# Side-chain preferences of a nanobody against a DUF2007 protein

The target is a DUF2007 domain-containing protein from Bacteroidota, and the sequence used here may represent a single domain of it. The site of interest is largely helical, bringing together a stretch near the start of the chain and another that leads into the C-terminal tail.

Target sequence: MNADLVHVYSAGKTYLAELIRQMLADHEIPSFIVNKQDSVYMFGDIELFVHRDHVIRAKKLIREFEEH

Starting nanobody: AVQLQASGGGFVQPGGSLRLSCAASGFTVLFRAMGWFRQAPGKEREFVSAIIGIKGSTYYADSVKGRFTISRDNSKNTVYLQMNSLRAEDTATYYCAAGSIARGDPFKPSDYDYWGQGTQVTVSS

In silico complex, binder last:
């Protein structure tokens, strides 16, 4: 993983990670999904990363998105 | 380019109704704080109503609660303000605005980044 990419969100469902990615893109923040789910039990996280320059803004947007 | 176009204003008698529309392009209304503000001549721009985010949480100024209803049609990327029981004091230019859900204060004009040109509402006086 690029050293400039920072984890900002974990989801249990692919559709939720993609929705967050679309919301971030709408706010001009590119993001990247890494799926770490265990294929046998479907446990684990789908993780979202952004460039370090966007971390604070991305985390604030994600928090507000979940509250609204 | 981001564009907000407000429409639906006009002349109406006290007690009448109007429906304002705000068509948006260049961003997705579902992912934003969308607000209606109004300004009468010689007065500061004041908050009227807002609808925010995926859940569509709604907010209203006390002066319009029970008379105005904000809504949106995400397939048309458009926000609406249904105004019922209109009064002379509702006479103003109505502006739609868009801001980030991360700002957290739907009542402040300064928290909205994009503004439409406005549409005039005149209640007979």
């Amino acid at each position: 993983m690029n050293a400039d990419l920072v984890h900002v969100y974990s989801a249990g469902k692919t559709y939720l990670a993609e929705l967050i990615r679309q919301m971030l893109a709408d706010h001009e923040i590119p993001s990247f999904i890494v799926n770490k789910q265990d294929s046998v039990y479907m446990f684990g996280d789908i993780e979202l990363f952004v460039h370090r320059d966007h971390v604070i803004r991305a985390k604030k947007l994600i928090r507000e998105f979940e509250e609204h | 380019a981001v564009q907000l176009q407000a429409s639906g204003g006009g002349f109406v008698q006290p007690g009448g109704s109007l429906r304002l529309s705000c068509a948006a392009s260049g961003f997705t209304v579902l992912f934003r704080a969308m607000g209606w503000f109004r300004q009468a001549p010689g007065k500061e721009r004041e908050f009227v109503s807002a609808i925010i985010g995926i859940k569509g949480s709604t907010y209203y100024a006390d002066s319009v609660k029970g008379r105005f209803t904000i809504s949106r049609d995400n397939s048309k990327n458009t926000v609406y303000l249904q105004m019922n029981s209109l009064r002379a004091e509702d006479t103003a230019t109505y502006y739609c605005a868009a801001g980030s859900i991360a700002r957290g204060d739907p009542f402040k004009p300064s928290d909205y980044d994009y503004w439409g040109q406005g549409t005039q509402v005149t209640v007979s006086s």

All structures and binding outcomes described here are computational predictions, not measurements. Residues are numbered sequentially along each chain, without an antibody numbering scheme. Each mutant is made from, and compared with, the best design so far. Initially this is the starting nanobody, which has no reliably predicted position on the target.

## The binding loops: CDR1, CDR2 and CDR3

Ile101Leu, in CDR3, is predicted to be neutral and is not kept. Moving the branch point of this hydrophobic side chain leaves the nanobody's placement as uncertain as before.

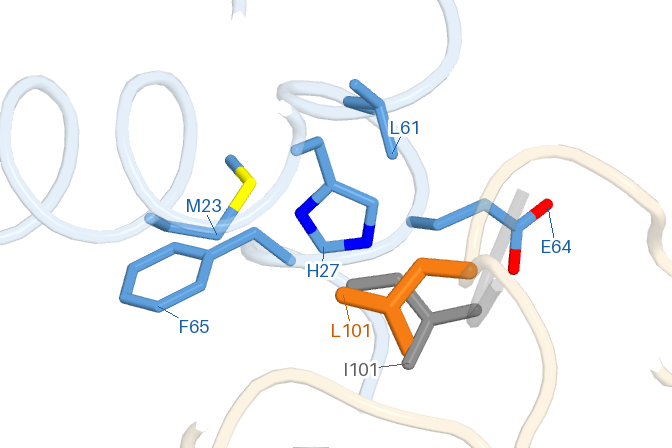
Ile101Leu, with the old side chain in gray, the new one in orange, and target residues Met23, His27, Leu61, Glu64 and Phe65 in blue. Dashes in these pictures mark polar contacts in a single prediction; a bond that most other predictions lack is treated as absent in the text.

Thr28Ser, in CDR1, ranks worse. Serine keeps the hydroxyl and lacks the methyl group, but neither design has a dependable pose from which to explain the difference.

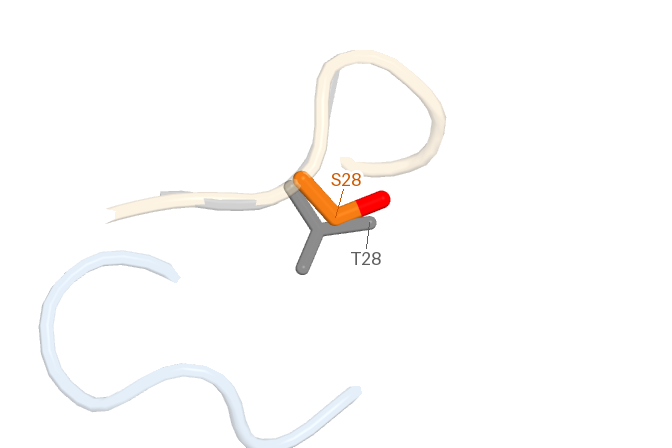
Thr28Ser, with the old binder laid onto the new pose and no target residue close enough to draw.

Lys55Asn + Ala102Glu is computed to be unfavorable. The pair removes a positive charge from CDR2 and adds a negative one to CDR3. With the complex still poorly defined, the result cannot be traced to either change or to any contact.

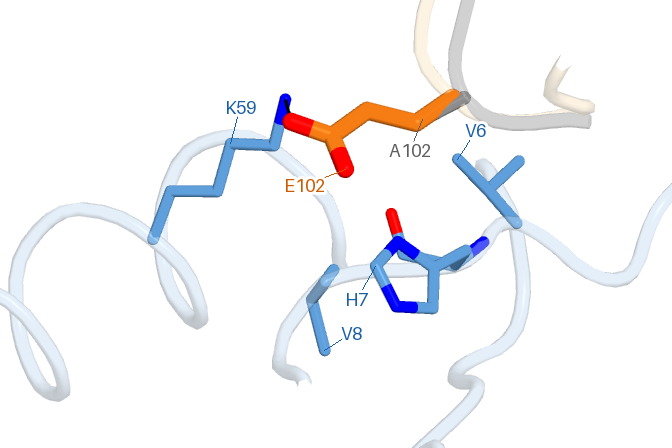
Ala102Glu near target Val6, His7, Val8 and Lys59, with the old binder laid onto the new pose.

Phe27Ile + Ile101Leu is predicted to be beneficial and becomes the best design so far. A defined complex now appears, in which Leu101 rests against target Met23 and Phe65 and makes a backbone hydrogen bond to target His27. Leucine suits these nonpolar neighbors, yet it made no difference alone, so Ile27 in CDR1 evidently contributes here. Its only contact, a light brush with target Asp26, does not explain how.

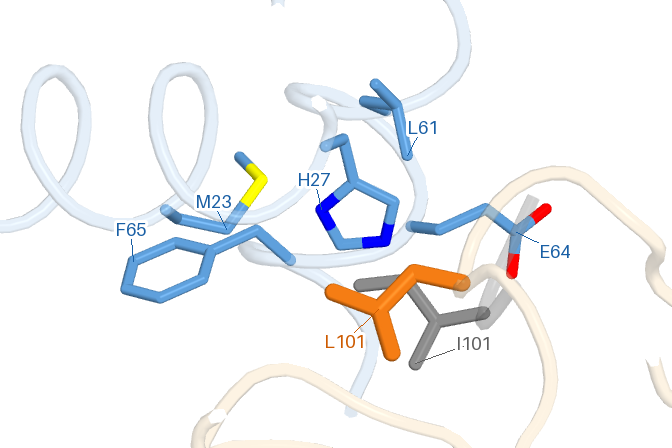
Ile101Leu among target Met23, His27, Leu61, Glu64 and Phe65.

## The helical face and the loops around it

With Arg32Ile, in CDR1, predicted affinity falls sharply. Arg32 forms a salt bridge with target Asp26, hydrogen-bonds to that residue's backbone and lies against target His27. An isoleucine side chain offers neither charge nor hydrogen-bond donors, which probably explains why the mutant has no well-defined pose.

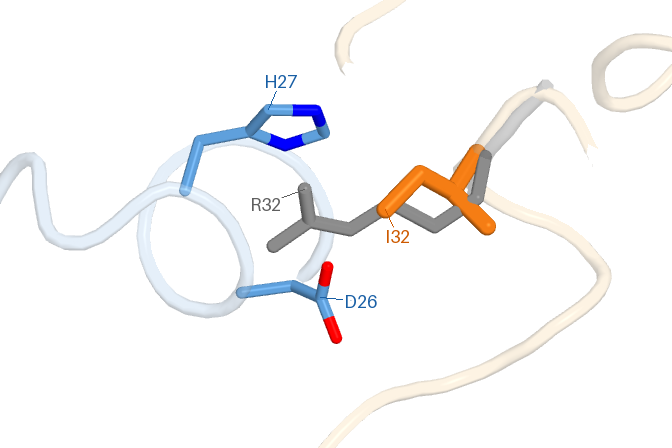
Arg32Ile, laid onto the earlier design's pose beside target Asp26 and His27.

Phe107Tyr, in CDR3, ranks about the same and is not carried forward. Neither ring makes a consistent contact with the target, so the added hydroxyl appears to have little to gain or disturb.

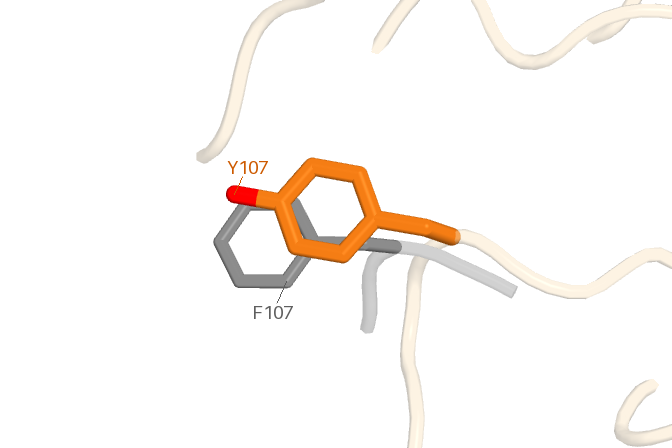
Phe107Tyr, with no target residue near enough to be shown.

Leu101Arg + Ala102Val is predicted to be strongly deleterious, and the placement becomes uncertain. In the parent, Leu101 covers target Met23 and Phe65, while Ala102 sits against target Lys60 and Leu61 with a backbone hydrogen bond to the lysine. Arginine may bring a charge onto a nonpolar patch, and the branched valine may crowd a close fit, but their effects cannot be separated.

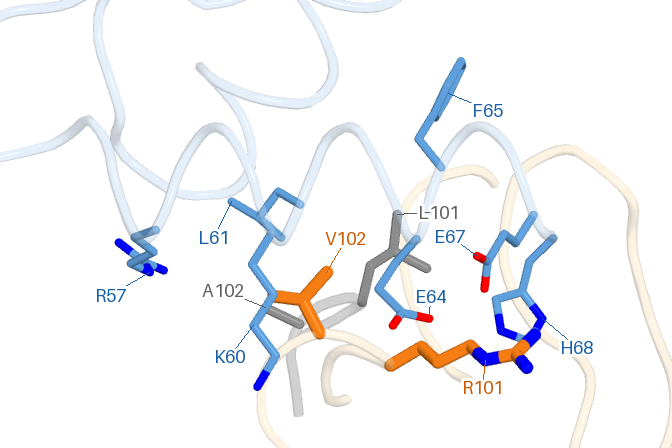
Leu101Arg + Ala102Val on the earlier design's pose, with target residues including Lys60, Leu61, Glu64 and Phe65.

Phe31Arg + Ser100Pro ranks far worse and yields no reliable complex. Phe31, in CDR1, spans target Leu19, Gln22, Met23, Asp26 and Phe65, whereas Ser100, in CDR3, only grazes target His27 and Leu61. Losing so well-surrounded a ring is a plausible cause, although proline could also distort the CDR3 backbone.

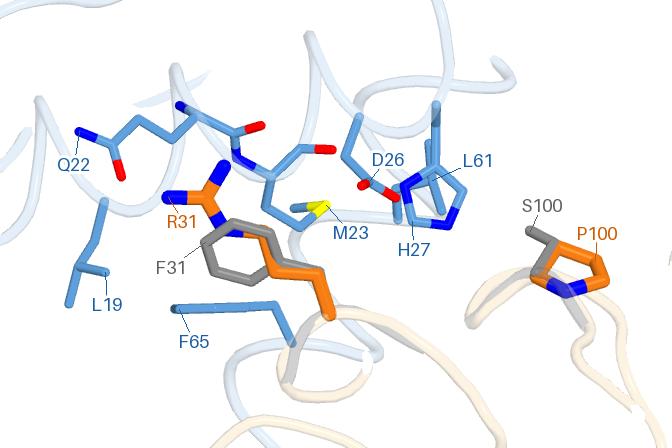
Phe31Arg + Ser100Pro on the earlier design's pose, with target Leu19, Gln22, Met23, Asp26, His27, Leu61 and Phe65.

Ser100Leu is computed to be highly unfavorable. Although serine makes only marginal contact with target His27 and Leu61, replacing it leaves the binding mode unresolved. A bulky nonpolar group may fit poorly here, and a lightly engaged position is not necessarily free to vary.

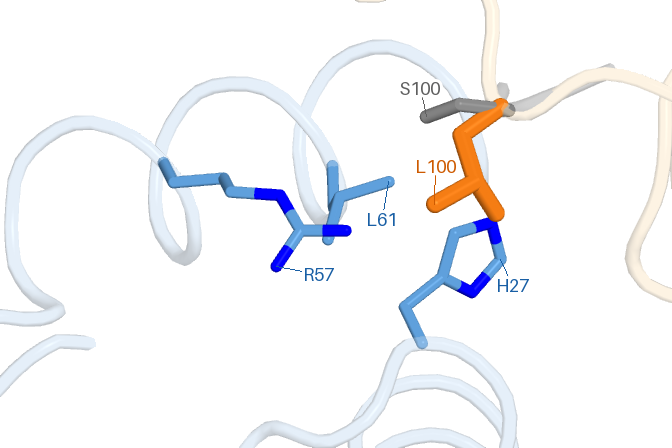
Ser100Leu, superposed on the earlier design's pose near target His27, Arg57 and Leu61.

## Target Asp26 and the C-terminal region

For Arg32Asn + Ile52Thr, predicted affinity falls steeply and no clear pose remains. The changes remove the charge that pairs with target Asp26 and shrink the CDR2 side chain that leans on target His68. From this mutant alone, either could be responsible.

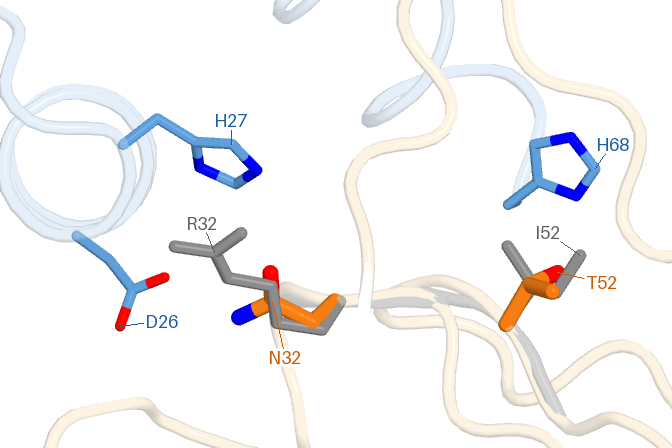
Arg32Asn + Ile52Thr on the earlier design's pose, with target Asp26, His27 and His68.

Arg32Asn on its own ranks far worse, so it is sufficient to unsettle the modelled complex without any change at position 52. Asparagine can donate hydrogen bonds, but it is short and neutral. Polarity alone seems unable to replace the salt bridge from Arg32 to target Asp26.

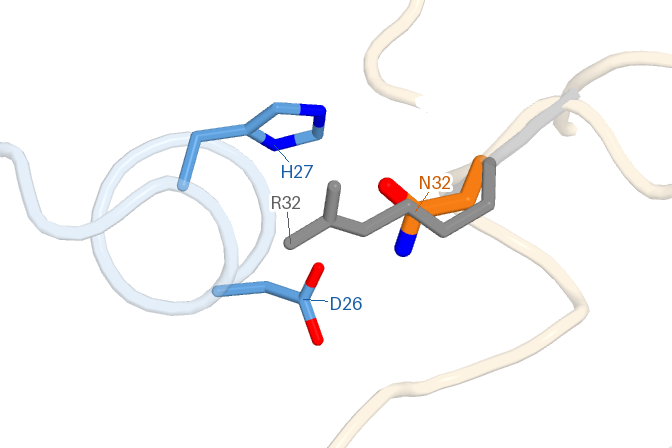
Arg32Asn, laid onto the earlier design's pose next to target Asp26 and His27.

Arg32Ala + Ile54Leu is predicted to be severely deleterious, with no trustworthy placement. Alanine removes the group that engages target Asp26. Ile54, in CDR2, contacts target Leu19 and Phe65 and shares a main-chain hydrogen bond with target His68. Losing arginine could account for the whole result, so tolerance for leucine at position 54 remains unknown.

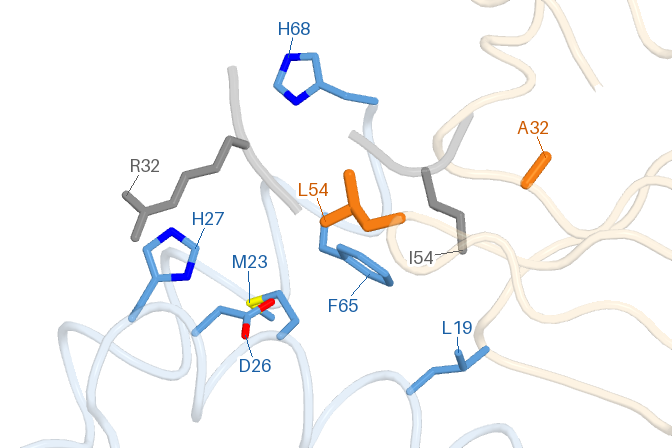
Arg32Ala + Ile54Leu with target Leu19, Met23, Asp26, His27, Phe65 and His68.

Thr28Met is computed to be very unfavorable. Thr28 hydrogen-bonds to target Asp26 through both its backbone and its side chain, while the mutant cannot be placed with confidence. Methionine is longer and has no hydroxyl, which probably makes it a poor neighbor for the carboxylate.

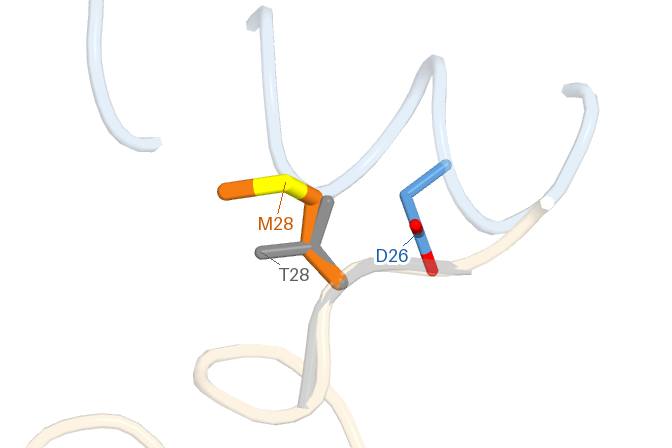
Thr28Met on the earlier design's pose, beside target Asp26.

Phe31Tyr + Ser57Thr ranks much worse and loses the defined pose. The nanobody's Ser57, in CDR2, scarcely reaches target His68, while Phe31 nestles among target residues including Leu19, Met23 and Phe65. There may be no room or partner for a hydroxyl on that ring, though a contribution from threonine cannot be excluded.

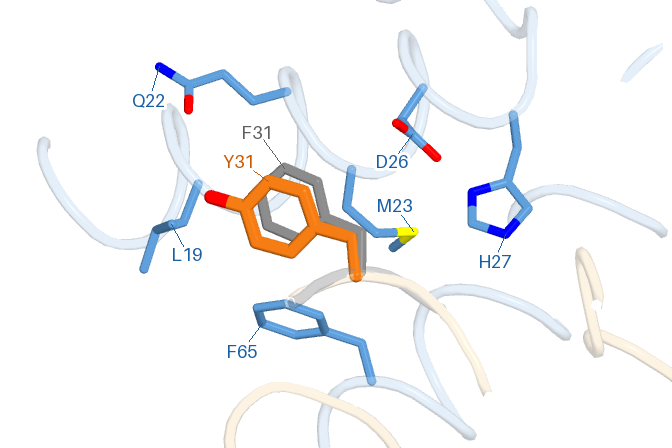
Phe31Tyr on the earlier design's pose, among target Leu19, Gln22, Met23, Asp26, His27 and Phe65.

With Ile27Phe + Ile52Lys, predicted affinity rises greatly, and this mutant becomes the best design so far. The restored Phe27 skims target Asp26 just as isoleucine did. Position 52, however, exchanges packing against target His68 for a salt bridge with target Glu64.

Nearby contacts shift as well. The main-chain hydrogen bond of Ile54 moves from target His68 to Phe65, Leu30 in CDR1 gains contact with that same phenylalanine, and Lys55 gives up its hydrogen bonds to the backbone of target Glu66 and His68. This design differs from the neutral Ile101Leu mutant only by Lys52, which points to the lysine, probably through its charge pairing, as the source of the gain.

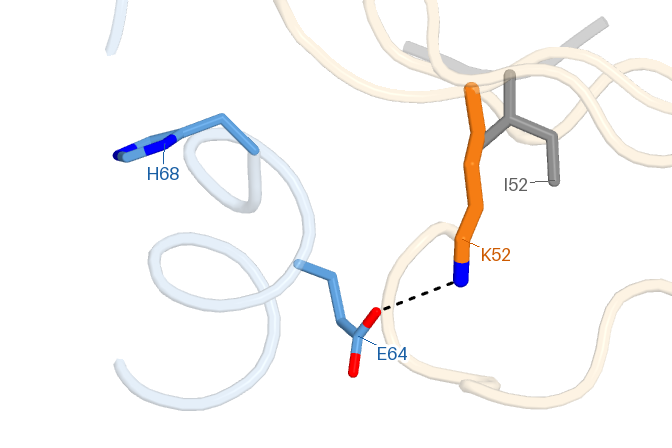
Ile52Lys with target Glu64 and His68.

## The nonpolar patch and its charged rim

Arg32Asp is predicted to be strongly deleterious, leaving the complex ill defined. Where arginine paired with target Asp26 and lay against target His27, there is now a short acidic side chain. Repulsion may add to the cost, but neutral replacements also fare badly, so the loss of arginine's interactions is the likelier common cause.

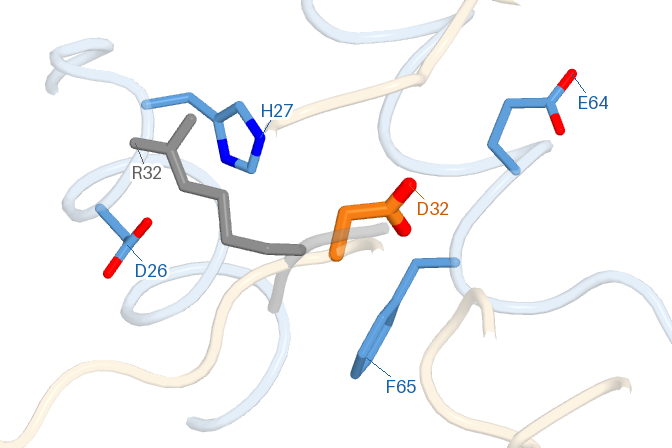
Arg32Asp on the earlier design's pose, with target Asp26, His27, Glu64 and Phe65.

Ile54Ala + Leu101Asn ranks far worse and has no dependable pose. In the parent, Ile54 lies against target Leu19 and Phe65, and Leu101 against target Met23, His27 and Phe65. Shortening one and making the other polar presumably strips hydrophobic cover from this patch, although the share of each is unknown.

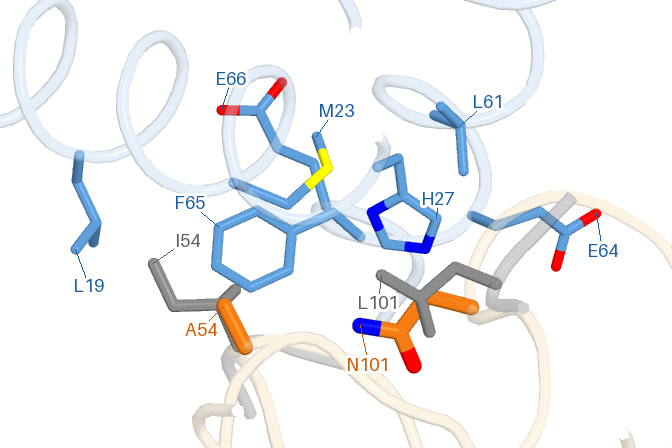
Ile54Ala + Leu101Asn on the earlier design's pose, with target residues including Leu19, Met23, His27 and Phe65.

Ser100Asp is computed to be favorable and is carried forward in the best design so far. In place of serine's glancing contacts with target His27 and Leu61, aspartate forms a salt bridge with target Arg57. Phe31 also gains a backbone hydrogen bond to target His27. The nearby positive charge offers a reason why a compact acid suits this position when leucine does not.

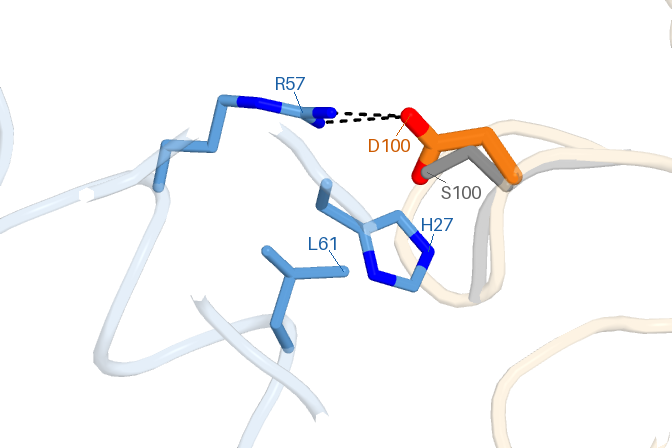
Ser100Asp with target His27, Arg57 and Leu61.

With Arg32Tyr + Ala102Gly, predicted affinity falls a long way, although the nanobody keeps a defined pose. Tyr32 hydrogen-bonds to target Asp26 and touches target His27 but cannot form the salt bridge. Gly102 retains the backbone hydrogen bond to target Lys60 while losing alanine's packing against that residue and target Leu61. In CDR2, Ile54, Lys55 and Gly56 also lose contacts with target Glu67. Either change, or both, could underlie the decline.

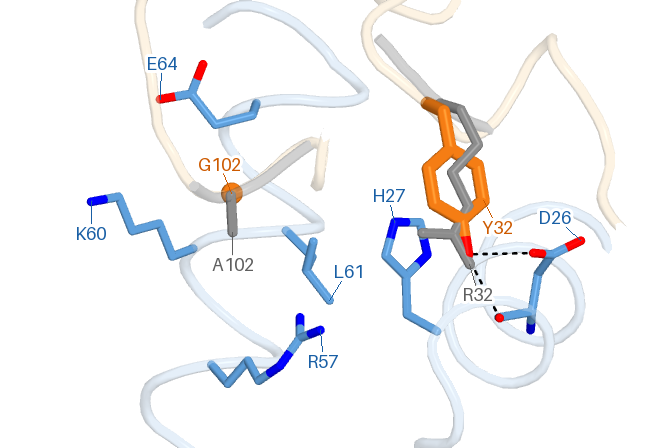
Arg32Tyr + Ala102Gly with target Asp26, His27, Arg57, Lys60, Leu61 and Glu64.

## The interface as a whole

The best design overall carries Ile52Lys + Ser100Asp + Ile101Leu. It ranks far better than the starting nanobody, and its interface is predicted with confidence.

Final nanobody: AVQLQASGGGFVQPGGSLRLSCAASGFTVLFRAMGWFRQAPGKEREFVSAIKGIKGSTYYADSVKGRFTISRDNSKNTVYLQMNSLRAEDTATYYCAAGDLARGDPFKPSDYDYWGQGTQVTVSS

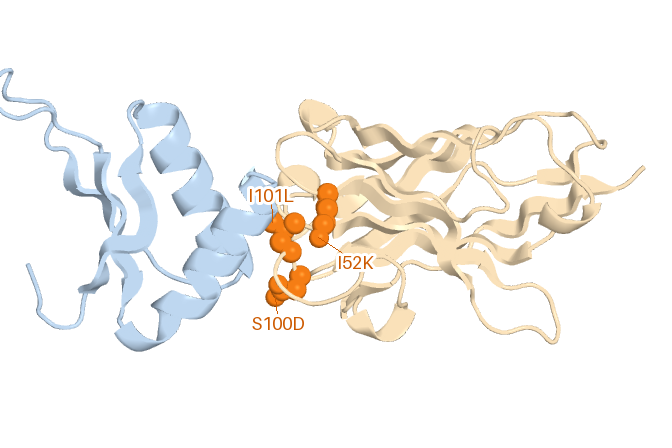
The whole final complex, with the target in pale blue, the binder in pale orange and the side chains that differ from the start as orange spheres.

The predictions favor a binder that covers the nonpolar patch formed by target Leu19, Met23 and Phe65. The nanobody does this with an aromatic ring at position 31 and aliphatic side chains at 30, 54 and 101, while the small Ala102 fits against target Lys60 and Leu61. CDR2 residues 54 to 57 add backbone hydrogen bonds to Glu67 in the target's tail. The preferences at 31, 54 and 102 rest on contacts and paired changes, and that at 30 on contacts alone, so they are less certain.

Around the patch, the predictions favor complementary charges: Arg32 for target Asp26, Lys52 for target Glu64 and Asp100 for target Arg57. Threonine is preferred at position 28, beside target Asp26. The changes most clearly to avoid are replacing Arg32 and placing a large nonpolar side chain at 28 or 100. More tentatively, the predictions also argue against polar or charged groups at 31 and 101, and against altering the size or shape of the side chains at 54 and 102.